User: The target is a Rho-GAP domain-containing protein from Euteleostomi.

Target sequence: VWWLALLPHSSKVWVQIHHQASLSGVCMFSLCLQNVFGCDLATLCSHEKTTVPSFVQKCIHAVERRGLDIDGLYRVSGNLAVIQKLRFKADHGKINQRWEDVHVITGALKLFFRELPEPLFPYSHFNKFISMRDLIESLPDPNHDTMRLLFGHLHRFAAPFTSVLFIEYGQDNRMTVQNVAIVFGPTLLRPEMESGNIAMYMVFQNQIVEFILNEYNYLFQ

Starting nanobody, numbered sequentially along the chain: EVKLVESGGGLVQPGGSLRLSCAASGSISSFRLVGWYRQTPGKQRDLVADIMGEGFTFYGDSVKGRFTISRDNTKNTVYLQMNSLKPEDTAVYYCYGLYRRGREYWGQGTQVTVSS

Predicted structure:
């Protein structure tokens, strides 16, 4: 891969050679400096010199601009081939700004979180639920700030009915807090190993997401 | 009902600075996005910078590192600090607000001219 020749510490050259001999993709050995998807969150944010990946910020910004009243937002699946094309463009720094179907953008964002080597809600924090506020405050900056942005976005369009949220978009997009939690629970809170009761883990994941959505302002002041 | 009023535009030499202000007649915390677009004659309006409710900022590629967007919620005002101005920054700058329900608000625009 000649385009890596001017980057003596580039992991892209190592990954191409390793990929031919072995398919074990290690983000720090691959195109982490160039790749967005599949890169460790802290590593990606350190490279970008931000606490929230640029891809995540751009996706959320685009959805916010398009409208939060779109029926089935985050639930409806975009065209998979187009999502994979967007993924490829993101890894090569060629993200189109506003032309993608919103369901492609949300699909790509969900894919980004699913492909994190460690989920947004880290394994080290998954089994330590004393106080959600204390847990969130203890997160590494990339995890904390990415959760703050993502859940702020989700909070704005999910339909918990309160006086402040009376003007929110839940009835228009038909996305309830429960619908959002079903989509984002497994995406953001994967257990490190299958440990037995999958049904209980699925309920637990959803309850955590629902709690964070319902208590967003308290948790992320 | 909500009005956005820009100020601070003008003529400046290359390398100079300007600070644009946008005063809103309503609470800027009600906006999902608030910020600035610019337009040169014969072209579409381009995003310069905006700020989300959580405080995250977005910049167009041509202004990153030179422009800084900020807000003062108590004064219902959004600011755009423009440093290291280039002739290519010459445009009409519009304040833009997007309410939570999708209603868009535009200011009348303020001219920024960068020439030597």
């Amino acid at each position: 891969v000649w385009w890596l020749a001017l980057l003596p510490h580039s992991s892209k050259v190592w990954v191409q050679i390793h990929h031919q001999a072995s398919l074990s993709g290690v983000c720090m050995f691959s195109l982490c400096l160039q790749n967005v998807f599949g890169c460790d969150l802290a590593t990606l944010c350190s490279h970008e010199k931000t606490t929230v990946p640029s891809f995540v910020q751009k996706c959320i910004h685009a959805v916010e601009r398009r409208g939060l009243d779109i029926d089935g937002l985050y639930r409806v699946s975009g065209n998979l081939a187009v999502i994979q094309k967007l993924r490829f463009k993101a890894d090569h720094g060629k993200i189109n700004q506003r032309w993608e179907d919103v369901h492609v953008i949300t699909g790509a964002l969900k894919l980004f979180f699913r492909e994190l080597p460690e989920p947004l809600f880290p394994y080290s924090h998954f089994n330590k639920f004393i106080s959600m506020r204390d847990l969130i405050e203890s997160l590494p900056d990339p995890n904390h700030d990415t959760m703050r942005l993502l859940f702020g976005h989700l909070h704005r369009f999910a339909a918990p009915f309160t006086s402040v949220l009376f003007i929110e978009y839940g009835q228009d997009n038909r996305m309830t807090v429960q619908n959002v939690a079903i989509v984002f629970g497994p995406t953001l809170l994967r257990p490190e190993m299958e440990s037995g009761n999958i049904a209980m883990y699925m309920v637990f994941q959803n309850q955590i997401v629902e709690f964070i959505l319902n208590e967003y302002n308290y948790l992320f002041q | 009902e909500v009005k956005l009023v820009e100020s601070g535009g003008g003529l400046v030499q290359p390398g100079g600075s300007l600070r644009l202000s946008c005063a809103a007649s309503g609470s800027i915390s009600s906006f999902r996005l608030v910020g600035w677009y610019r337009q040169t004659p014969g072209k579409q309006r381009d995003l310069v910078a905006d700020i989300m409710g959580e405080g995250f900022t977005f910049y167009g590629d041509s202004v990153k590192g030179r422009f800084t967007i900020s807000r003062d919620n108590t004064k219902n005002t959004v600011y755009l600090q423009m440093n290291s101005l280039k002739p290519e920054d010459t445009a009409v700058y519009y304040c833009y607000g997007l309410y939570r329900r999708g209603r868009e608000y535009w200011g009348q625009g303020t001219q920024v001219t960068v020439s030597s």

Model: Every structure and outcome here is a computational prediction, and none has been confirmed by experiment.

User: The first round changes the nanobody's phenylalanine 56 to glutamate, tyrosine 96 to histidine and arginine 101 to proline. What happens?

Model: The swaps are predicted to be neutral, so the starting design remains the incumbent. In CDR2, Glu56 gives up packing against target Val52 and Arg148 but forms a salt bridge with Arg156. In CDR3, Pro101 rests on target Gly67, losing arginine's bonds to Glu168, Tyr169 and Asp172, while His96 makes no lasting contact. The gains and losses may cancel.

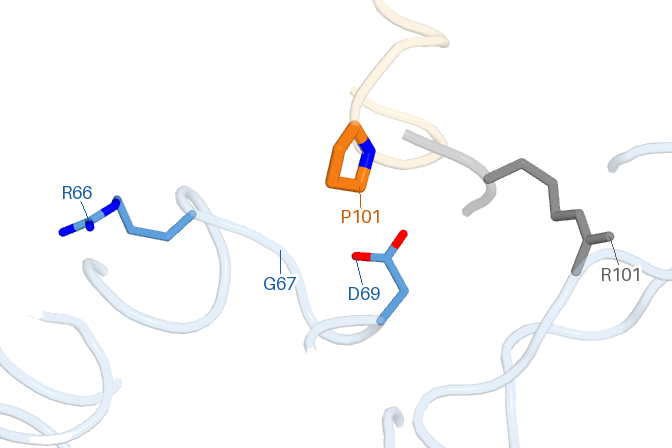
Arginine 101 to proline near target Arg66, Gly67 and Asp69, with the old side chain overlaid in gray, the new one orange and target residues blue. The close-ups each come from a single predicted structure, whose polar contacts are dashed; some don't hold up in repeat predictions, and the text doesn't count them.

User: What about leucine 33 to isoleucine with arginine 100 to leucine?

Model: This pair is predicted to bind more tightly and becomes the incumbent. Ile33 in CDR1 lies against target Glu64 and Arg65, as leucine did. Leu100 in CDR3 trades a salt bridge with target Glu168 for packing against Arg156. Removing a positive charge near that arginine may help, though neither swap is tested alone.

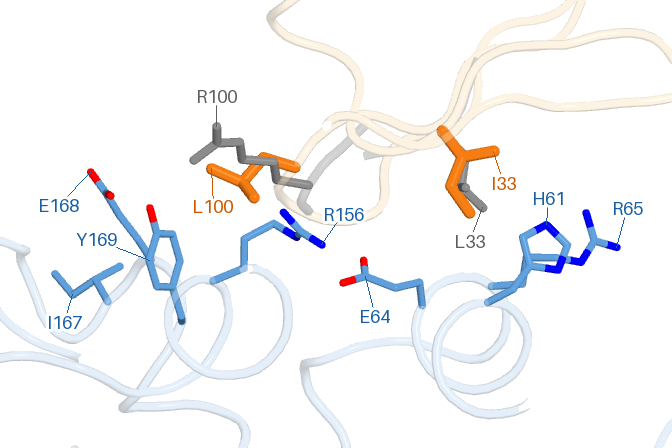
Leucine 33 to isoleucine and arginine 100 to leucine, with target Glu64, Arg65, Arg156 and Glu168.

User: And glutamate 54 to aspartate, phenylalanine 56 to tryptophan and tyrosine 96 to threonine?

Model: The predicted effect is positive, and all three carry forward. The nanobody shifts, with Asp54 keeping only the salt bridge to target Arg156. The larger Trp56 leaves target Val52 and Arg148 for Ile60 and His61 on a helix, and Thr96 gains a hydrogen bond to target Arg65. The group may seat the binder better along that helix.

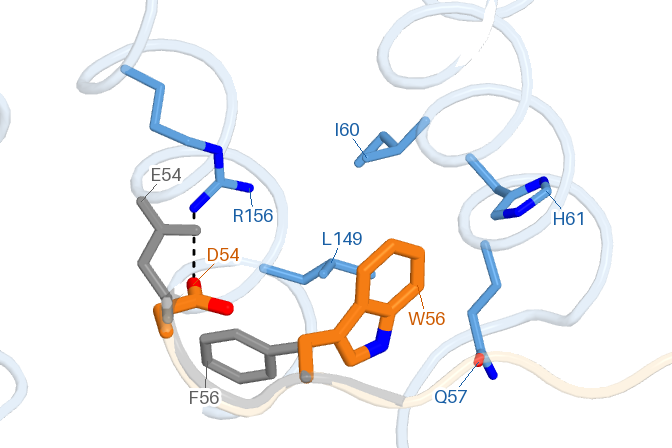
Phenylalanine 56 to tryptophan and glutamate 54 to aspartate, overlaid near target Ile60, His61, Leu149 and Arg156.

User: How do methionine 52 to leucine and arginine 101 to histidine fare?

Model: They perform about like the incumbent in silico and are not kept. Leu52 in CDR2 preserves methionine's contact with target Glu64. His101 replaces a salt bridge to target Asp172 with a hydrogen bond to Glu168, perhaps an even exchange.

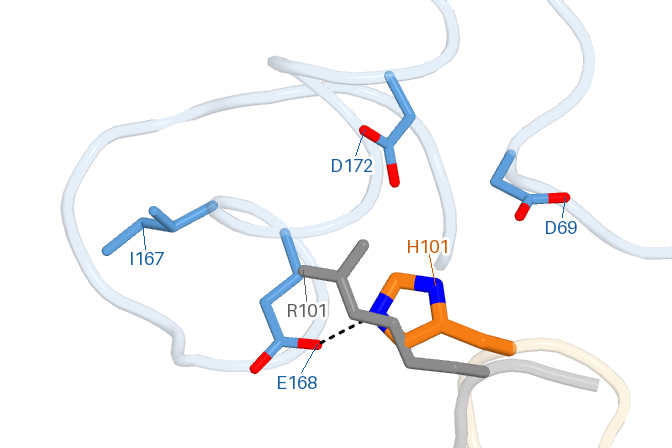
Arginine 101 to histidine beside target Glu168 and Asp172.

User: What comes of isoleucine 33 to tyrosine with tryptophan 56 to histidine?

Model: The variant is predicted to bind far more weakly, so the incumbent stays. No reliable arrangement of the complex emerges. Tyrosine may crowd target Glu64 and Arg65, and histidine may cover less of the patch around Ile60 and Leu149, but both ideas rest on the old contacts.

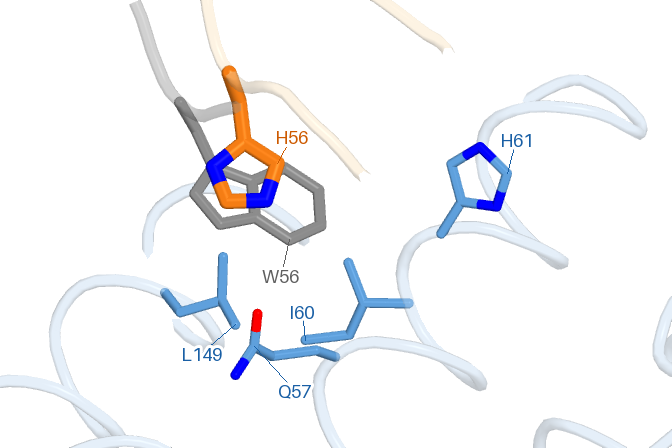
Tryptophan 56 to histidine, with target Gln57, Ile60, His61 and Leu149.

User: Suppose the swaps are aspartate 50 to glutamate, aspartate 54 to proline and phenylalanine 58 to glycine?

Model: These CDR2 swaps are predicted to be strongly deleterious and are dropped. In the incumbent, Asp50 bonds to target His61 and Arg65, Asp54 pairs with target Arg156, and Phe58 covers target Gln57, Lys58 and His61. The variant cannot be placed with confidence, but lengthening one acid, removing another and deleting a ring could each disturb that fit.

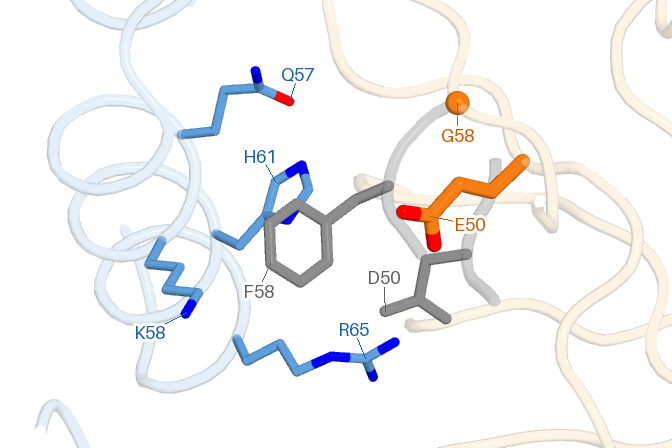
Aspartate 50 to glutamate and phenylalanine 58 to glycine, with target Gln57, Lys58, His61 and Arg65.

User: What about isoleucine 33 to leucine and tryptophan 56 to phenylalanine?

Model: Predicted binding is about unchanged, and the incumbent holds. Leu33 still meets target Glu64 and Arg65, while Phe56 lies against target Val52, Gln57 and Leu149. Both swaps restore starting residues, which hints that the earlier gains owe more to the swaps that accompanied Ile33 and Trp56.

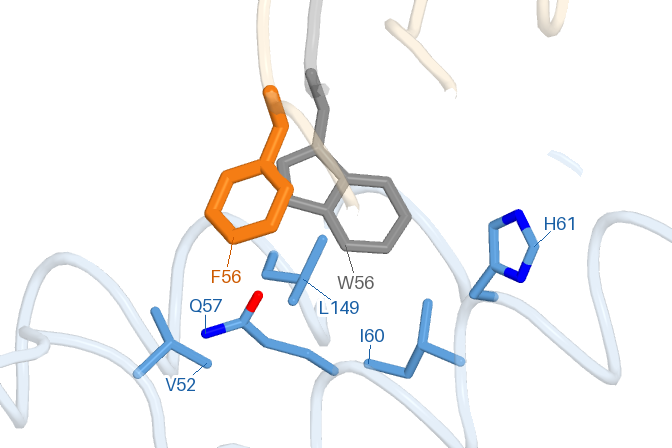
Tryptophan 56 to phenylalanine among target Val52, Gln57, Ile60, His61 and Leu149.

User: How does a round with tyrosine 59 to tryptophan and glycine 102 to asparagine go?

Model: The variant outperforms the incumbent in silico and replaces it. Where glycine had no stable contact, Asn102 in CDR3 reaches a target loop, touching Gly67 and hydrogen bonding to Asp69. Position 59 in CDR2 has no steady partner before or after. The new amide is thus the likelier contributor, although an indirect effect of Trp59 remains possible.

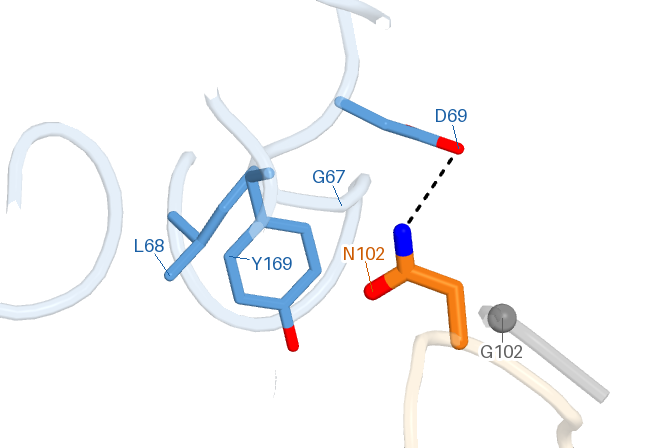
Glycine 102 to asparagine beside target Gly67, Leu68, Asp69 and Tyr169.

User: And threonine 96 to tyrosine with arginine 101 to lysine?

Model: The predicted effect is negative, so neither is adopted. Lys101 keeps the salt bridge to target Asp172 but loses Ile167, Glu168 and Tyr169. Tyr96 packs against and hydrogen bonds to target Arg65, which threonine held through its backbone, while binder Ile33 and Asp50 lose their hold on that arginine. The bulky ring may disrupt the network around it.

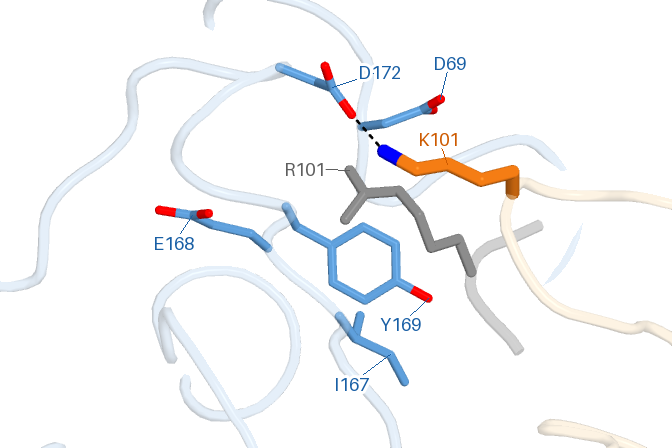
Arginine 101 to lysine, with target Ile167, Glu168, Tyr169 and Asp172.

User: What do valine 34 to isoleucine and arginine 101 to histidine do?

Model: Together they are predicted to be neutral, leaving the incumbent in place. Position 34 in CDR1 only grazes target Arg65 either way. His101 loses arginine's hydrogen bonds and salt bridge and merely brushes target Ile167 and Glu168. The contacts do not explain why that costs so little.

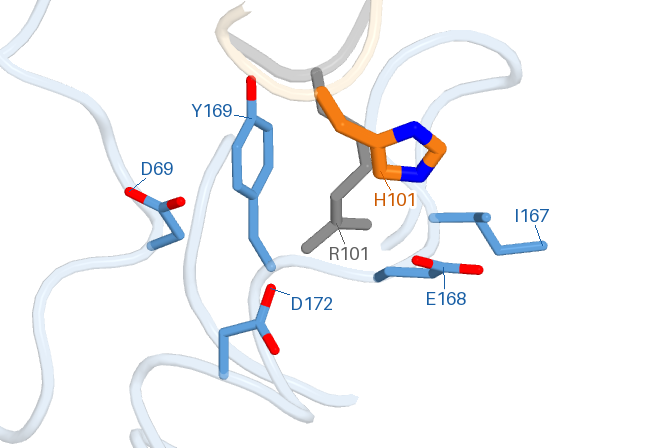
Arginine 101 to histidine near target Ile167, Glu168, Tyr169 and Asp172.

User: How about aspartate 50 to tyrosine, leucine 98 to lysine and asparagine 102 to methionine?

Model: This set underperforms by a wide margin in silico and is discarded. With no dependable pose, the reasons are inferred. Target Arg65 would lose its acidic partner, binder Asp50, and face a like charge where Leu98 of CDR3 packed against it. Methionine also cannot reproduce asparagine's hydrogen bond to target Asp69.

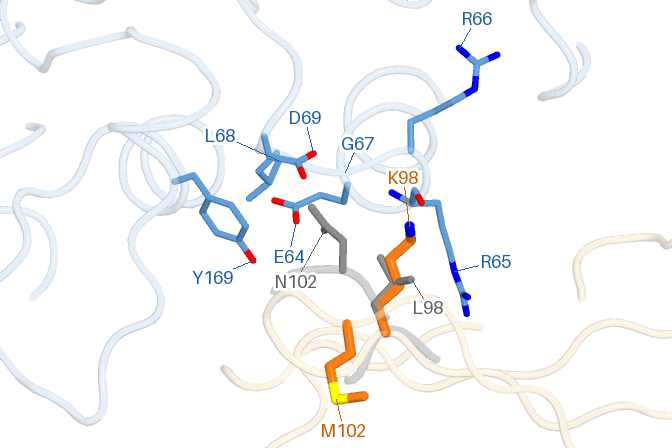
Asparagine 102 to methionine and leucine 98 to lysine, laid onto the incumbent's pose near target Arg65, Gly67 and Asp69.

User: What follows from isoleucine 33 to leucine, leucine 100 to phenylalanine and arginine 101 to serine?

Model: The predicted effect is negligible, and none carries forward. Leu33 keeps target Arg65 and adds Glu64. Ser101 sheds arginine's bonds to the target loop around Glu168, but Phe100, where leucine only skimmed that loop, packs against target Leu165 and Ile167 and bonds through its backbone to Tyr169. One position may compensate for its neighbor.

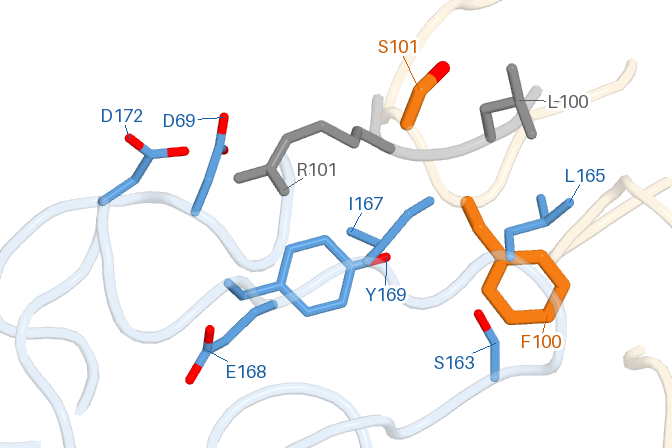
Leucine 100 to phenylalanine and arginine 101 to serine, with target Leu165, Ile167, Tyr169 and Asp172.

User: And arginine 32 to asparagine with arginine 101 to glycine?

Model: The pair is predicted to bind much more weakly, and the incumbent stands. Arg32 in CDR1 normally forms a salt bridge with target Glu64, hydrogen bonds to its backbone and to Tyr169, and lies against Leu68 and Arg156. The variant's placement is uncertain, but a short, neutral asparagine probably cannot span those partners. Gly101 may also loosen CDR3.

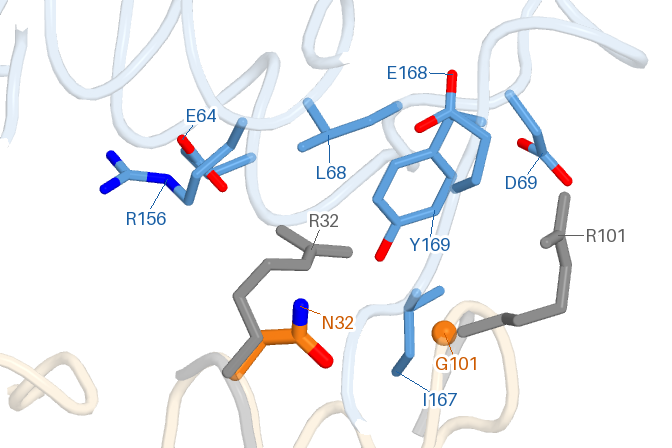
Arginine 32 to asparagine and arginine 101 to glycine, laid onto the incumbent's pose near target Glu64, Leu68, Glu168 and Tyr169.

User: What about arginine 32 to leucine, valine 34 to leucine and aspartate 54 to threonine?

Model: The predicted effect is strongly negative, so the swaps are rejected. Leu32 touches target Tyr169 and makes a backbone hydrogen bond to Arg156, but the bonds to Glu64 are gone. Binder positions 34 and 54 have little contact before or after, which points to the loss of Arg32 without isolating it.

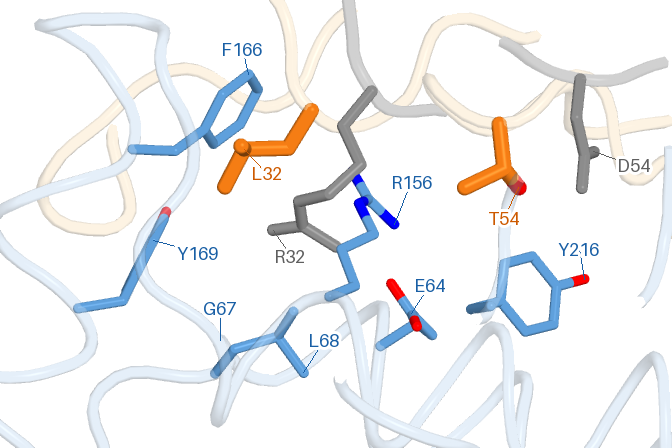
Arginine 32 to leucine and aspartate 54 to threonine, with target Glu64, Arg156, Tyr169 and Tyr216.

User: How do threonine 96 to tyrosine and arginine 101 to alanine compare with the incumbent?

Model: They underperform it heavily in silico and are set aside. No trustworthy pose shows what becomes of Thr96's bond to target Arg65, and alanine cannot replace Arg101's salt bridge to target Asp172. Since other variants lose Arg101 at little cost, Tyr96 is a suspect, though the larger drop than with Lys101 suggests alanine matters too.

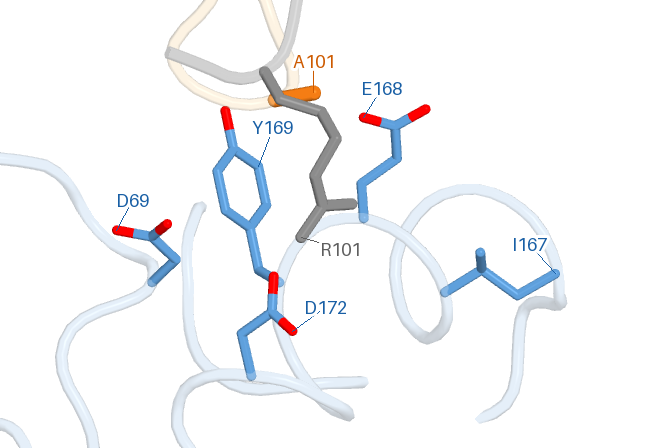
Arginine 101 to alanine, with target Ile167, Glu168, Tyr169 and Asp172.

User: And isoleucine 33 to tryptophan with aspartate 54 to serine?

Model: This combination is predicted to be highly deleterious, and the incumbent remains. Trp33 spreads beyond target Arg65 onto His61 and Glu64, but binder Arg32 loses target Leu68, binder Met52 loses target Glu64, and binder Trp56 loses target Val52. Ser54 gives up only faint contacts. The large ring may push its neighbors out of place, though the lost charge could also count.

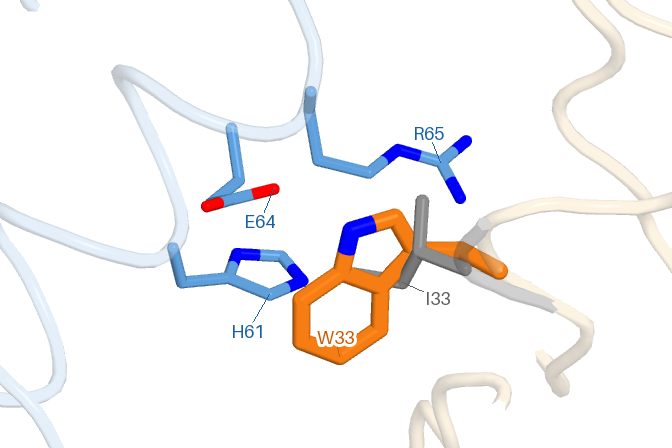
Isoleucine 33 to tryptophan against target His61, Glu64 and Arg65.

User: Which design is best overall?

Model: The design from round eight, which is predicted to bind far more tightly than the start, with moderate confidence in its interface. It carries Ile33, Asp54, Trp56, Trp59, Thr96, Leu100 and Asn102.

Final sequence: EVKLVESGGGLVQPGGSLRLSCAASGSISSFRIVGWYRQTPGKQRDLVADIMGDGWTFWGDSVKGRFTISRDNTKNTVYLQMNSLKPEDTAVYYCTGLYLRNREYWGQGTQVTVSS

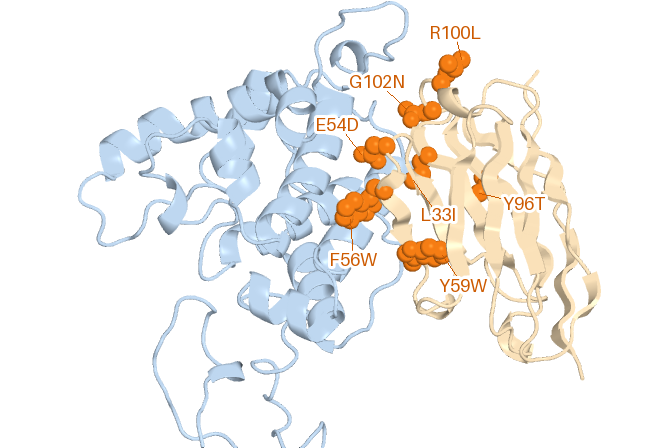
The final complex, with the target pale blue, the nanobody pale orange and side chains that differ from the start as orange spheres.

User: What does this target want from a binder?

Model: The predictions favor a close fit around the target helix bearing His61, Glu64 and Arg65. On the binder, that means arginine at 32 to pair with target Glu64, aspartate at 50 for target His61 and Arg65, medium aliphatic side chains at 33 and 98, and a compact threonine at 96. Tryptophan or phenylalanine at 56 and phenylalanine at 58 cover the patch around target Leu149. In CDR3, a hydrophobic residue suits 100, and asparagine at 102 reaches target Asp69. Binder Arg101 looks well connected yet is often replaceable.

The predictions disfavor variants that remove Arg32, put large rings at 33 or 96, replace Asp50, strip the ring from 58 or bring lysine at 98 against target Arg65. Because every round combines swaps, each of these preferences is an inference.